# Nanobody mutations against a CENP-V/GFA domain protein

The target is a CENP-V/GFA domain-containing protein from Gammaproteobacteria, possibly a single domain of it. Its binding site consists of β-strands with adjoining loops and a helical stretch. The binder is a 121-residue nanobody, numbered sequentially rather than by an antibody scheme. All structures and effects on binding here are computed, not measured.

Target sequence: MIKGSCHCKSIQFVIDEASLDVRRCYCETCRKLSGADYSVVALVSRSQFAMVGKRQKLSQYISKPGKTQHTCFAPIFVEVESQPDLCRVRLGLLDNRPSVNVSGHMWVSEMPSWCKIEDELPIYTHDYPGR

Starting binder: QVQLVESGGGLVQAGGSLRLSCAASGRISSIRGLGWFRQAPGKEREFVAVVSWKLDLTDYAHSVKGRFTISRDNAKNTVYLQMNSLKPEDTAVYYCAVNRGINLGDEYDYWGQGTQVTVSS

A model of the two together, with the target as the first chain:
């Protein structure tokens, strides 16, 4: 059972997944929401993800039609209407620090000039193909 | 639809214990969590405790933390609230309710009828 929380601990969550599909996204929305060079998200099954937190401590922001960002002081997870069985959870919020494998980099077309990819993982100009 | 039946309420002296049960039936697959709430006369309904239906996640109101324990038996589709060190302030009608979302601290639906707990001083 993987555990996570926001920094203030108002939001606490668990993920029950044996393996995490982890991606880096360089799009402008992800960079601005993260306050960082890219976002790092784990794609998790909705049924394997649960959280507790007071409603007033969690904001919702529609970043694009069909994409809802759930945030405390920082983004927690994203719901995508076209993929209702998946959630995209911000990897940096994990407490356990499990071993994970980043599966690739997406939206590299919007990667800032100061970033450099130095691994040999797949690179996508835009979204991941298929999913 | 989910149906919930609470049981186990009663009259108990301060310092005593009770165990409440909430049995769920119907569309069990839609349950993400079961929560306990309580309402004393003249007061608003307040959160007591919640447990995730399948995951290792619980939460408690500050006023009951350390005295109450929520647990589940998924084979019986039942959630329990063990209430220890009861105080007169715990007197209320206790309701269980279903949470169907990711955030167990959010909205609940499919409420039970309630069970009365009375703690005498």
């Amino acid at each position: 059972m993987i555990k996570g929380s926001c920094h203030c601990k108002s939001i606490q969550f668990v993920i029950d997944e044996a393996s995490l599909d982890v991606r880096r996204c360089y799009c402008e929305t992800c960079r601005k929401l993260s306050g960082a060079d890219y976002s790092v998200v784990a794609l998790v099954s909705r049924s394997q993800f649960a959280m507790v937190g007071k409603r007033q401590k969690l904001s919702q922001y529609i970043s694009k039609p069909g994409k809802t960002q759930h945030t405390c002081f920082a983004p927690i997870f994203v719901e995508v209407e076209s993929q209702p069985d998946l959630c995209r959870v911000r990897l940096g919020l994990l407490d356990n620090r499990p071993s994970v494998n980043v599966s690739g980099h997406m939206w590299v077309s919007e990667m800032p000039s100061w970033c450099k990819i130095e691994d040999e993982l797949p690179i996508y100009t835009h979204d991941y193909p298929g999913r | 639809q989910v149906q919930l039946v609470e049981s186990g309420g009663g009259l108990v002296q301060a310092g005593g214990s009770l165990r409440l049960s909430c049995a769920a039936s119907g569309r069990i697959s839609s349950i993400r969590g079961l929560g306990w709430f309580r309402q004393a006369p003249g007061k608003e309904r307040e959160f007591v405790a919640v447990v995730s239906w399948k995951l290792d996640l619980t939460d408690y109101a500050h006023s009951v933390k350390g005295r109450f324990t929520i647990s589940r038996d998924n084979a019986k589709n039942t959630v329990y609230l063990q209430m220890n060190s009861l105080k007169p302030e715990d007197t209320a009608v206790y309701y269980c309710a279903v949470n169907r979302g990711i955030n167990l601290g959010d909205e609940y639906d499919y409420w039970g009828q309630g069970t009365q707990v009375t703690v005498s001083s």

Each round mutates the parent, the best binder so far. Residues belong to the binder unless identified as the target's.

## Round 1: L55I/D56L/D59L

Is the L55I/D56L/D59L variant predicted to bind the target worse than the parent? Yes, much worse.

In CDR2, Leu55 rests on target Met1, Val14, Asp16 and Gln48–Ala50; isoleucine keeps all but Met1. Leu56 only grazes Met1, which Asp56 lay against, while Leu59 preserves contact with target Val52. In CDR3, Ile102 loses its packing against target Met51. Extra hydrophobicity thus brings a poorer fit, though no single mutation can be blamed. The parent stays.

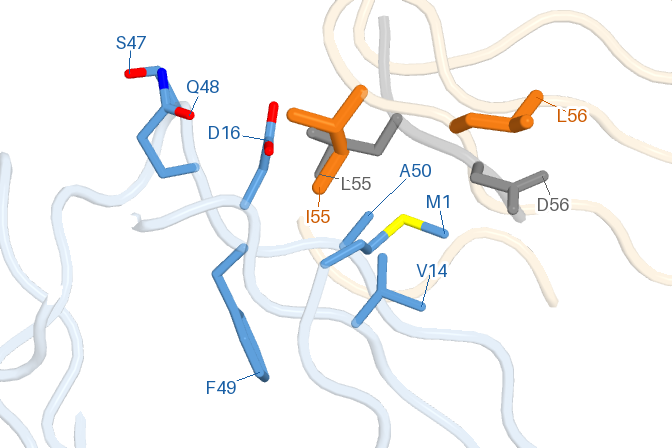
L55I and D56L near target Met1, Val14 and Ala50, with old side chains gray, new ones orange and target residues blue. Only one of the repeated predictions is pictured each time, with dashes for its possible hydrogen bonds; a bond that most other predictions lack is treated as absent in the text.

## Round 2: D59G

Relative to the parent, is D59G modelled as a tighter or a looser binder? Looser.

Asp59 leans on target Val52, which glycine hardly reaches. Losing that cover, or loosening the backbone, probably explains the drop. Asp59 is retained.

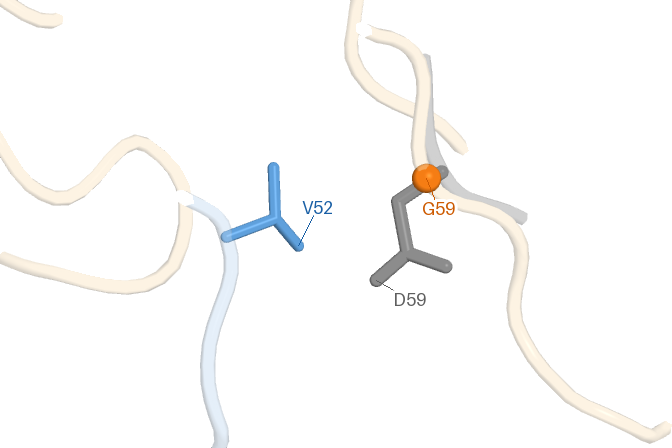
D59G beside target Val52.

## Round 3: S52Y/I102Q/N103L

Is S52Y/I102Q/N103L a predicted upgrade for binding? No, it's a large downgrade.

No reliable complex emerges, so only the parent's contacts offer clues. Ile102 sits among target Arg46, Phe49, Met51 and Phe77, a largely nonpolar pocket that probably suits glutamine poorly. Asn103 hydrogen-bonds to the target's Gly53 backbone, which a leucine side chain cannot do. Tyrosine adds bulk where CDR2's Ser52 just brushes target Ala50. All three are dropped.

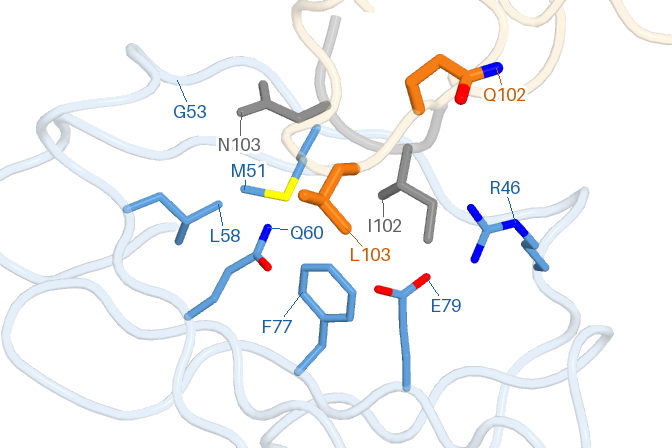
I102Q and N103L, laid onto the parent's pose, near target Arg46, Met51, Gly53 and Phe77.

## Round 4: S52G/I102K/E107M

After S52G/I102K/E107M, is the binder expected to bind more or less avidly? Far less avidly, it seems.

The model finds no dependable arrangement. Lysine would bring positive charge into the Ile102 pocket beside target Arg46, methionine cannot form Glu107's salt bridge with target Arg55, and Gly52 may slacken CDR2. Any could contribute, and the parent stands.

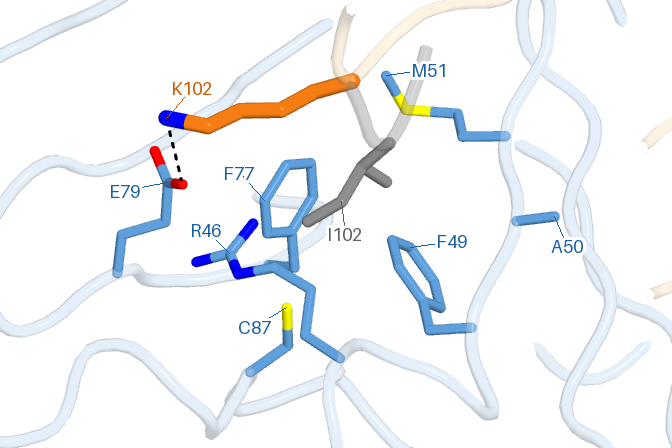
I102K among target Arg46, Phe49, Met51 and Phe77.

## Round 5: L55V/L57I/I102G

Does L55V/L57I/I102G favour or disfavour predicted binding? It strongly disfavours it.

The variant's placement is too uncertain to read contacts from. Glycine would empty the Ile102 pocket, and valine shortens position 55. L57I reshapes a side chain lying across target Val14 and Ala50–Val52. Their effects cannot be separated, and none is kept.

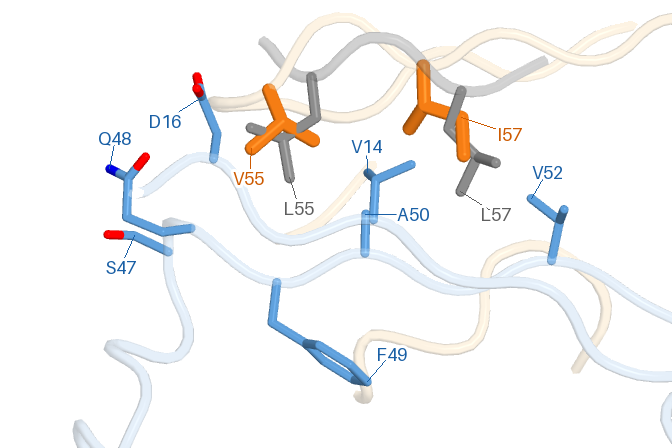
L55V and L57I near target Val14, Phe49, Ala50 and Val52.

## Round 6: D59V/I102V/D106Y

Is D59V/I102V/D106Y expected to bind less well than the parent? Yes, much weaker binding is predicted.

Val59 still meets target Val52. Val102 keeps the backbone hydrogen bond to target Met51 but no longer packs against that residue. Tyr106 settles against target Arg55, which Asp106 scarcely reached, and Glu107's salt bridge disappears. An underfilled pocket and a lost charge pair are plausible costs. The parent remains.

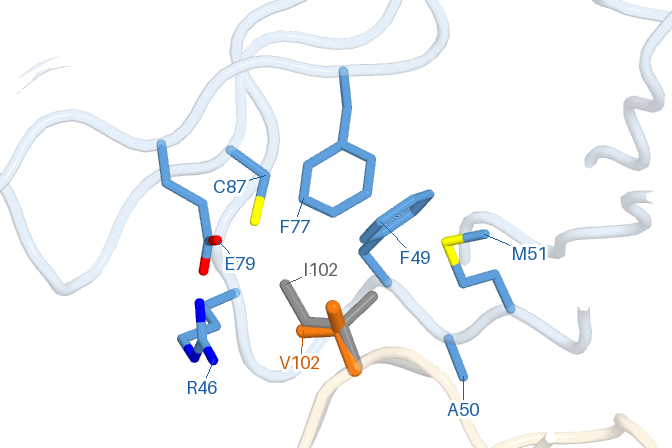
I102V among target Arg46, Phe49, Met51 and Phe77.

## Round 7: R32Y

Is the R32Y variant going to bind worse in the model? Yes, far worse.

Arg32, in CDR1, hydrogen-bonds to the backbone of target Arg46 and Phe49. Tyrosine merely skims target Arg46 and Ser47, and Asn103's bond to target Gly53 also goes. Arginine's long reach and multiple donors apparently outweigh any repulsion from target Arg46, so Arg32 stays.

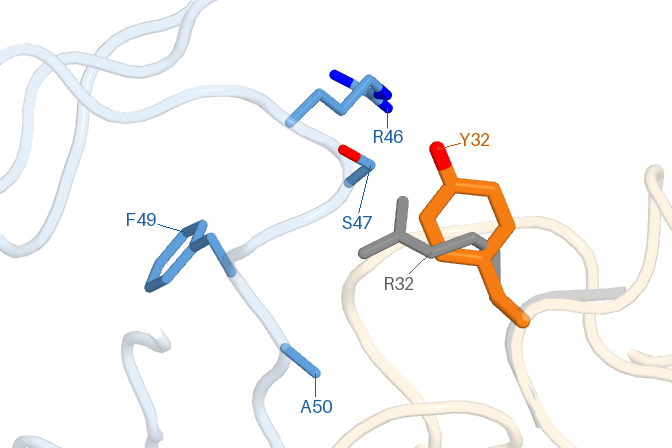
R32Y near target Arg46, Ser47 and Phe49.

## Round 8: K54N/L57I/N103F

Is K54N/L57I/N103F predicted to be a tighter or a looser binder than the parent? Tighter.

Phe103 gives up asparagine's hydrogen bond but extends its packing from target Met51 to Val52, Gly53, Arg55 and Leu58. Ile57 adds target Phe13, while position 54 has no lasting contact before or after. Asp59 gains a hydrogen bond to the target's Gly53 backbone, and Ile102 reaches target Ala50. Broader nonpolar packing plausibly outweighs the accompanying loss of Glu107's salt bridge. The three carry forward together as the new parent.

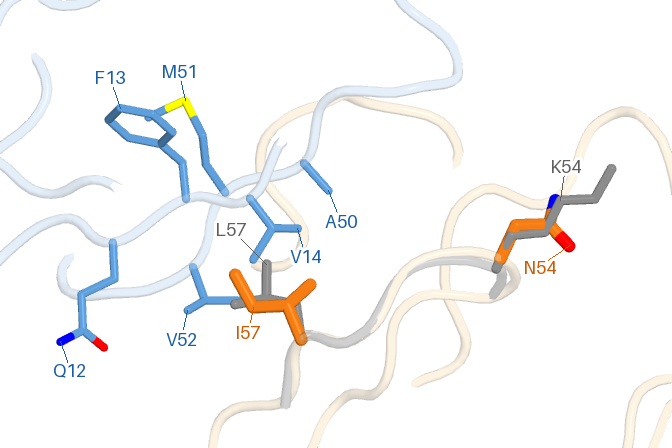
L57I and K54N, with target Phe13, Val14 and Ala50–Val52.

## Round 9: L55F/I57L/I102L

Is L55F/I57L/I102L an upgrade in predicted binding? No, it's a steep downgrade.

Phe55 picks up target Met1 but leaves Phe49, and reverting to Leu57 surrenders target Phe13. Leu102 keeps its backbone bond but trades packing on target Ala50 and Met51 for Cys87. All three positions stay hydrophobic, which suggests that shape matters here. The parent is unchanged.

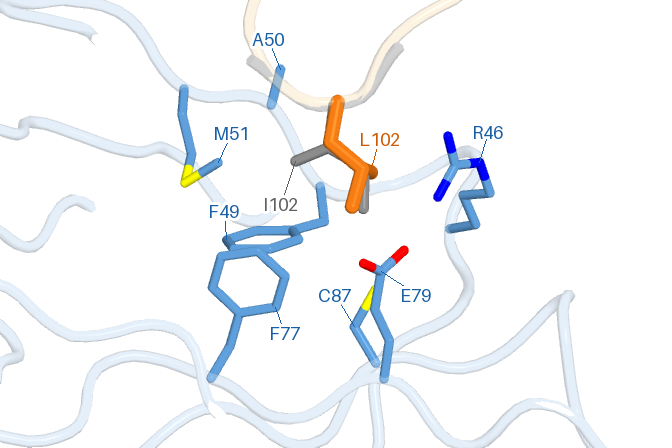
I102L among target Phe49, Met51, Phe77 and Cys87.

## Round 10: L55F/F103Y/D106E

With L55F/F103Y/D106E, is modelled binding more or less avid? Much less avid, it seems.

Phe55 keeps leucine's contacts and adds target Met1. Tyr103 hydrogen-bonds to the backbone of target Gly53 and Arg55 but loses Leu58. Glu106 preserves the salt bridge Asp106 now makes with target Arg55, and Ile102 slips off target Ala50. These contacts do not readily explain so large a drop. L55F, shared with the previous round, is a suspect but is never tested alone. The variant is discarded.

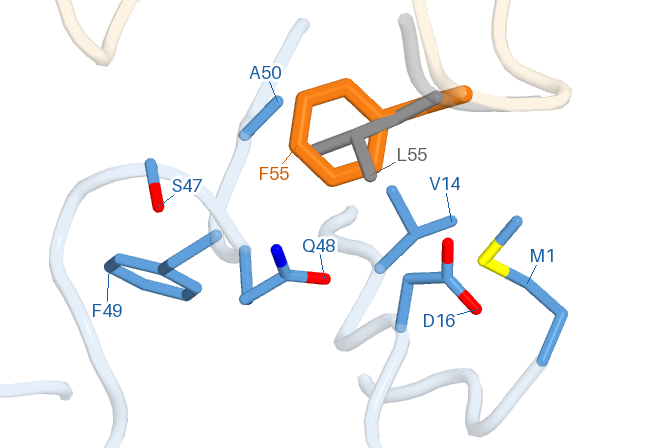
L55F near target Met1, Val14, Asp16 and Phe49.

## Round 11: I28T

Is I28T computed to favour or disfavour binding? It does neither.

Neither isoleucine nor threonine at this CDR1 position touches the target consistently, so the added polarity presumably goes unnoticed. Ile28 stays.

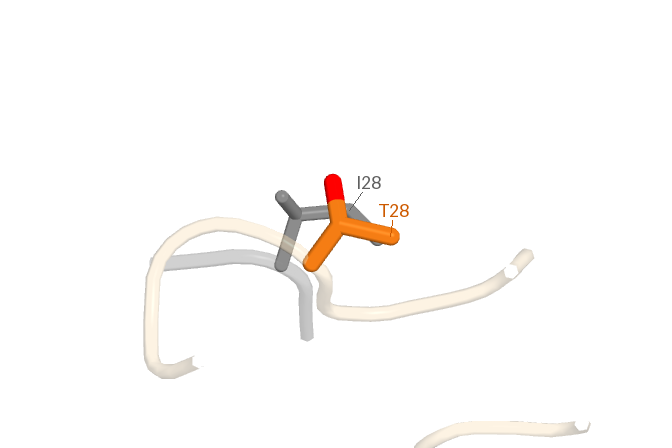
I28T, with no target residue close enough to draw.

## Round 12: S30R

Is weaker binding expected from S30R than from the parent? No, comparable binding is predicted.

Ser30, also in CDR1, has no stable partner on the target, and even the longer, charged arginine finds none. The parent keeps serine.

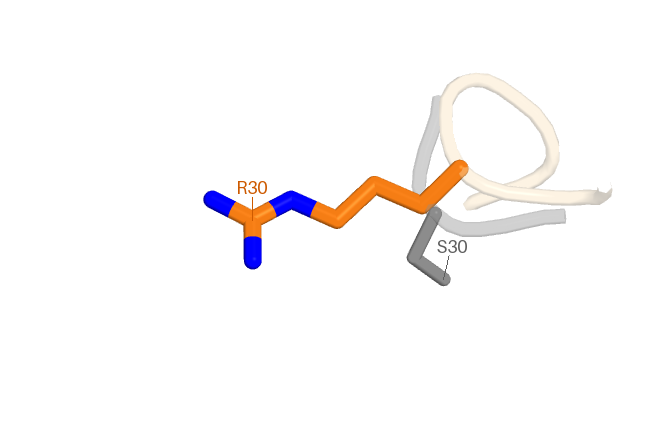
S30R, with no target residue close enough to draw.

## Round 13: D59Y/R100S/G105Q

Is the D59Y/R100S/G105Q variant expected to bind worse? No, better.

Tyr59 lies over target Val52 and Gly53, giving up aspartate's hydrogen bond to the Gly53 backbone. In CDR3, Gln105 now bonds to that backbone, whereas glycine made no regular contact. Ser100 lightly touches target Arg46; Arg100 had no persistent partner, and removing it may ease repulsion. The ring and amide seem to divide the work of packing and hydrogen bonding, though credit belongs to the set. This becomes the parent.

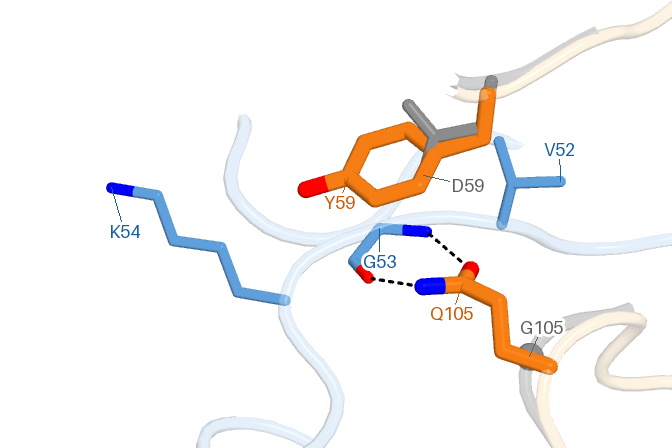
D59Y and G105Q beside target Val52, Gly53 and Lys54.

## Round 14: N99T

Relative to the parent, is N99T a tighter or a looser binder in the model? Tighter.

Neither residue at this CDR3 position holds a contact with the target, and Ile102 even loses its packing against target Ala50. The contacts therefore leave the gain unexplained; threonine might help shape the loop. Thr99 joins the parent.

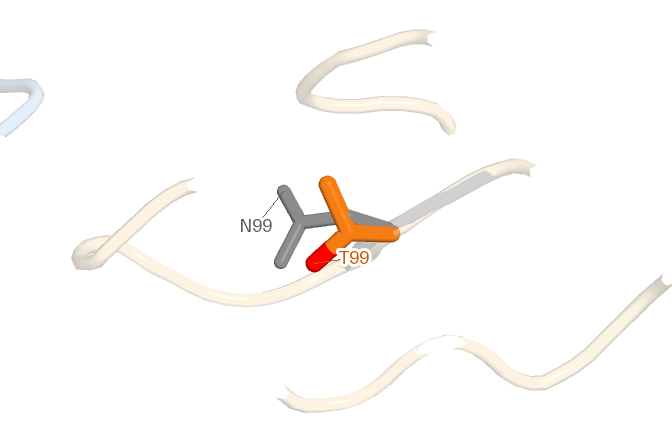
N99T, with no target residue close enough to draw.

## Round 15: L104N

Does L104N upgrade predicted binding? No, it's a major downgrade.

Leu104, in CDR3, covers target Ala50 and Val52 while its backbone pairs with that of target Met51. Asparagine keeps the pairing but loses the packing, and Gln105's backbone bond to target Arg55 vanishes. Phe103 gains packing on target Ile11, and Asp106 on target Arg55, without making up the difference. This nonpolar patch apparently needs a hydrophobic cover, so Leu104 stays.

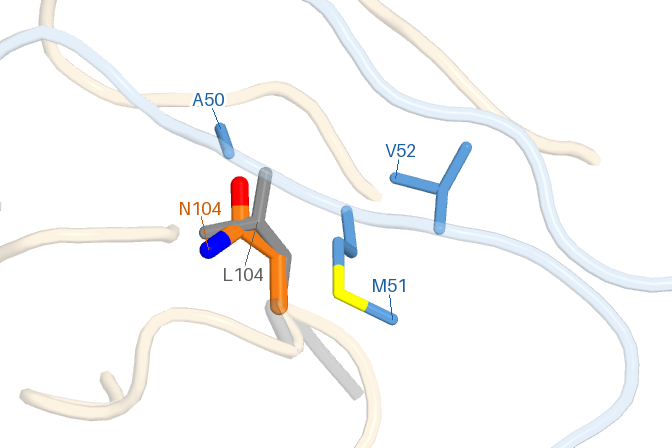
L104N beside target Ala50, Met51 and Val52.

## Round 16: S100V/I102L/F103V

After S100V/I102L/F103V, should we expect more or less avid binding? Far less avid, it seems.

Val100, like serine, only brushes target Arg46. Leu102 retains isoleucine's contacts and adds target Glu79, an unpromising partner for a hydrocarbon. Val103 holds target Met51 and Leu58 but loses Val52, Gly53 and Arg55. Removing the ring is a likely cost, although leucine at 102 may contribute. None is adopted.

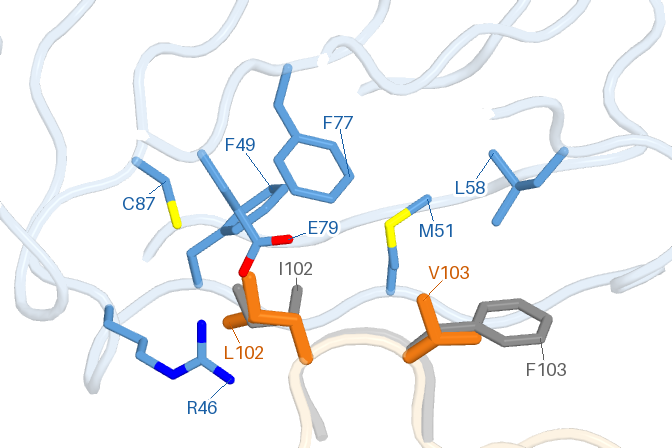
I102L and F103V near target Met51, Leu58, Phe77 and Glu79.

## Round 17: L55W/Y59I/I102W

Do the predictions have L55W/Y59I/I102W favouring or disfavouring binding? Heavily disfavouring it.

No trustworthy binding geometry results. Tryptophan may be too large for Leu55's patch or Ile102's pocket, and Ile59 lacks the ring that covered target Val52 and Gly53. The parent is kept.

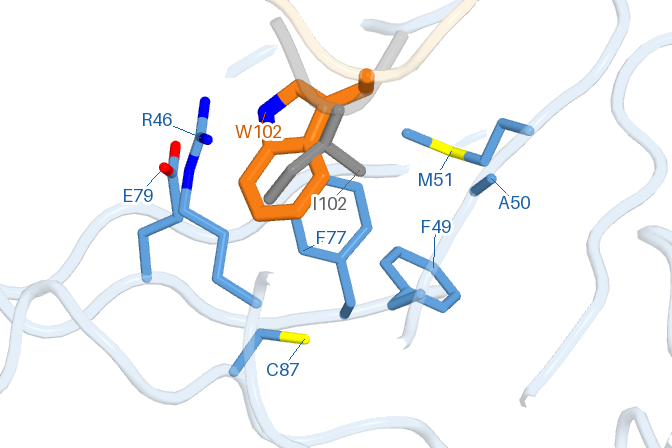
I102W among target Arg46, Phe49, Phe77 and Cys87.

## The resulting design

The best design comes from round 14 and carries K54N/L57I/D59Y/N99T/R100S/N103F/G105Q. It is predicted to bind far better than the start, with a confidently modelled interface in which Asn54 also hydrogen-bonds to the target's Ser47 backbone.

Final binder: QVQLVESGGGLVQAGGSLRLSCAASGRISSIRGLGWFRQAPGKEREFVAVVSWNLDITYYAHSVKGRFTISRDNAKNTVYLQMNSLKPEDTAVYYCAVTSGIFLQDEYDYWGQGTQVTVSS

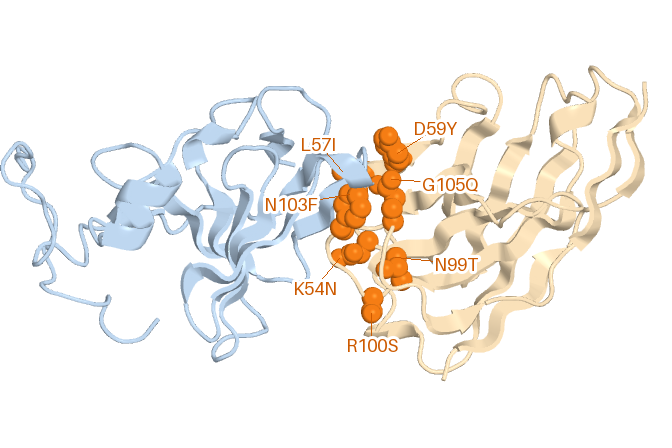
The whole final complex, with the target pale blue, the binder pale orange and side chains that differ from the start as orange spheres.

## What the target wants

The predictions favour a CDR3 that pairs its backbone with target Met51 through positions 102 and 104, and surrounds that pairing with nonpolar side chains. These are isoleucine at 102 in the pocket by target Phe49 and Phe77, phenylalanine at 103 reaching target Leu58, and leucine at 104 over target Ala50 and Val52. In CDR2, they favour mid-sized aliphatic residues, Leu55 and Ile57, around target Val14, with Tyr59 covering target Val52 and Gly53.

Polar groups do well where they have specific partners: Arg32 and Gln105 on exposed target backbone, and Asp106 against target Arg55. Threonine is preferred to asparagine at 99 despite lying off the interface, while positions 28 and 30 tolerate the changes tried.

Single mutations argue against tyrosine at 32, glycine at 59 and asparagine at 104. Every replacement of Leu55 or Ile102, even a conservative one, is predicted to bind far worse, but always alongside other mutations, so keeping those two is prudent rather than proven.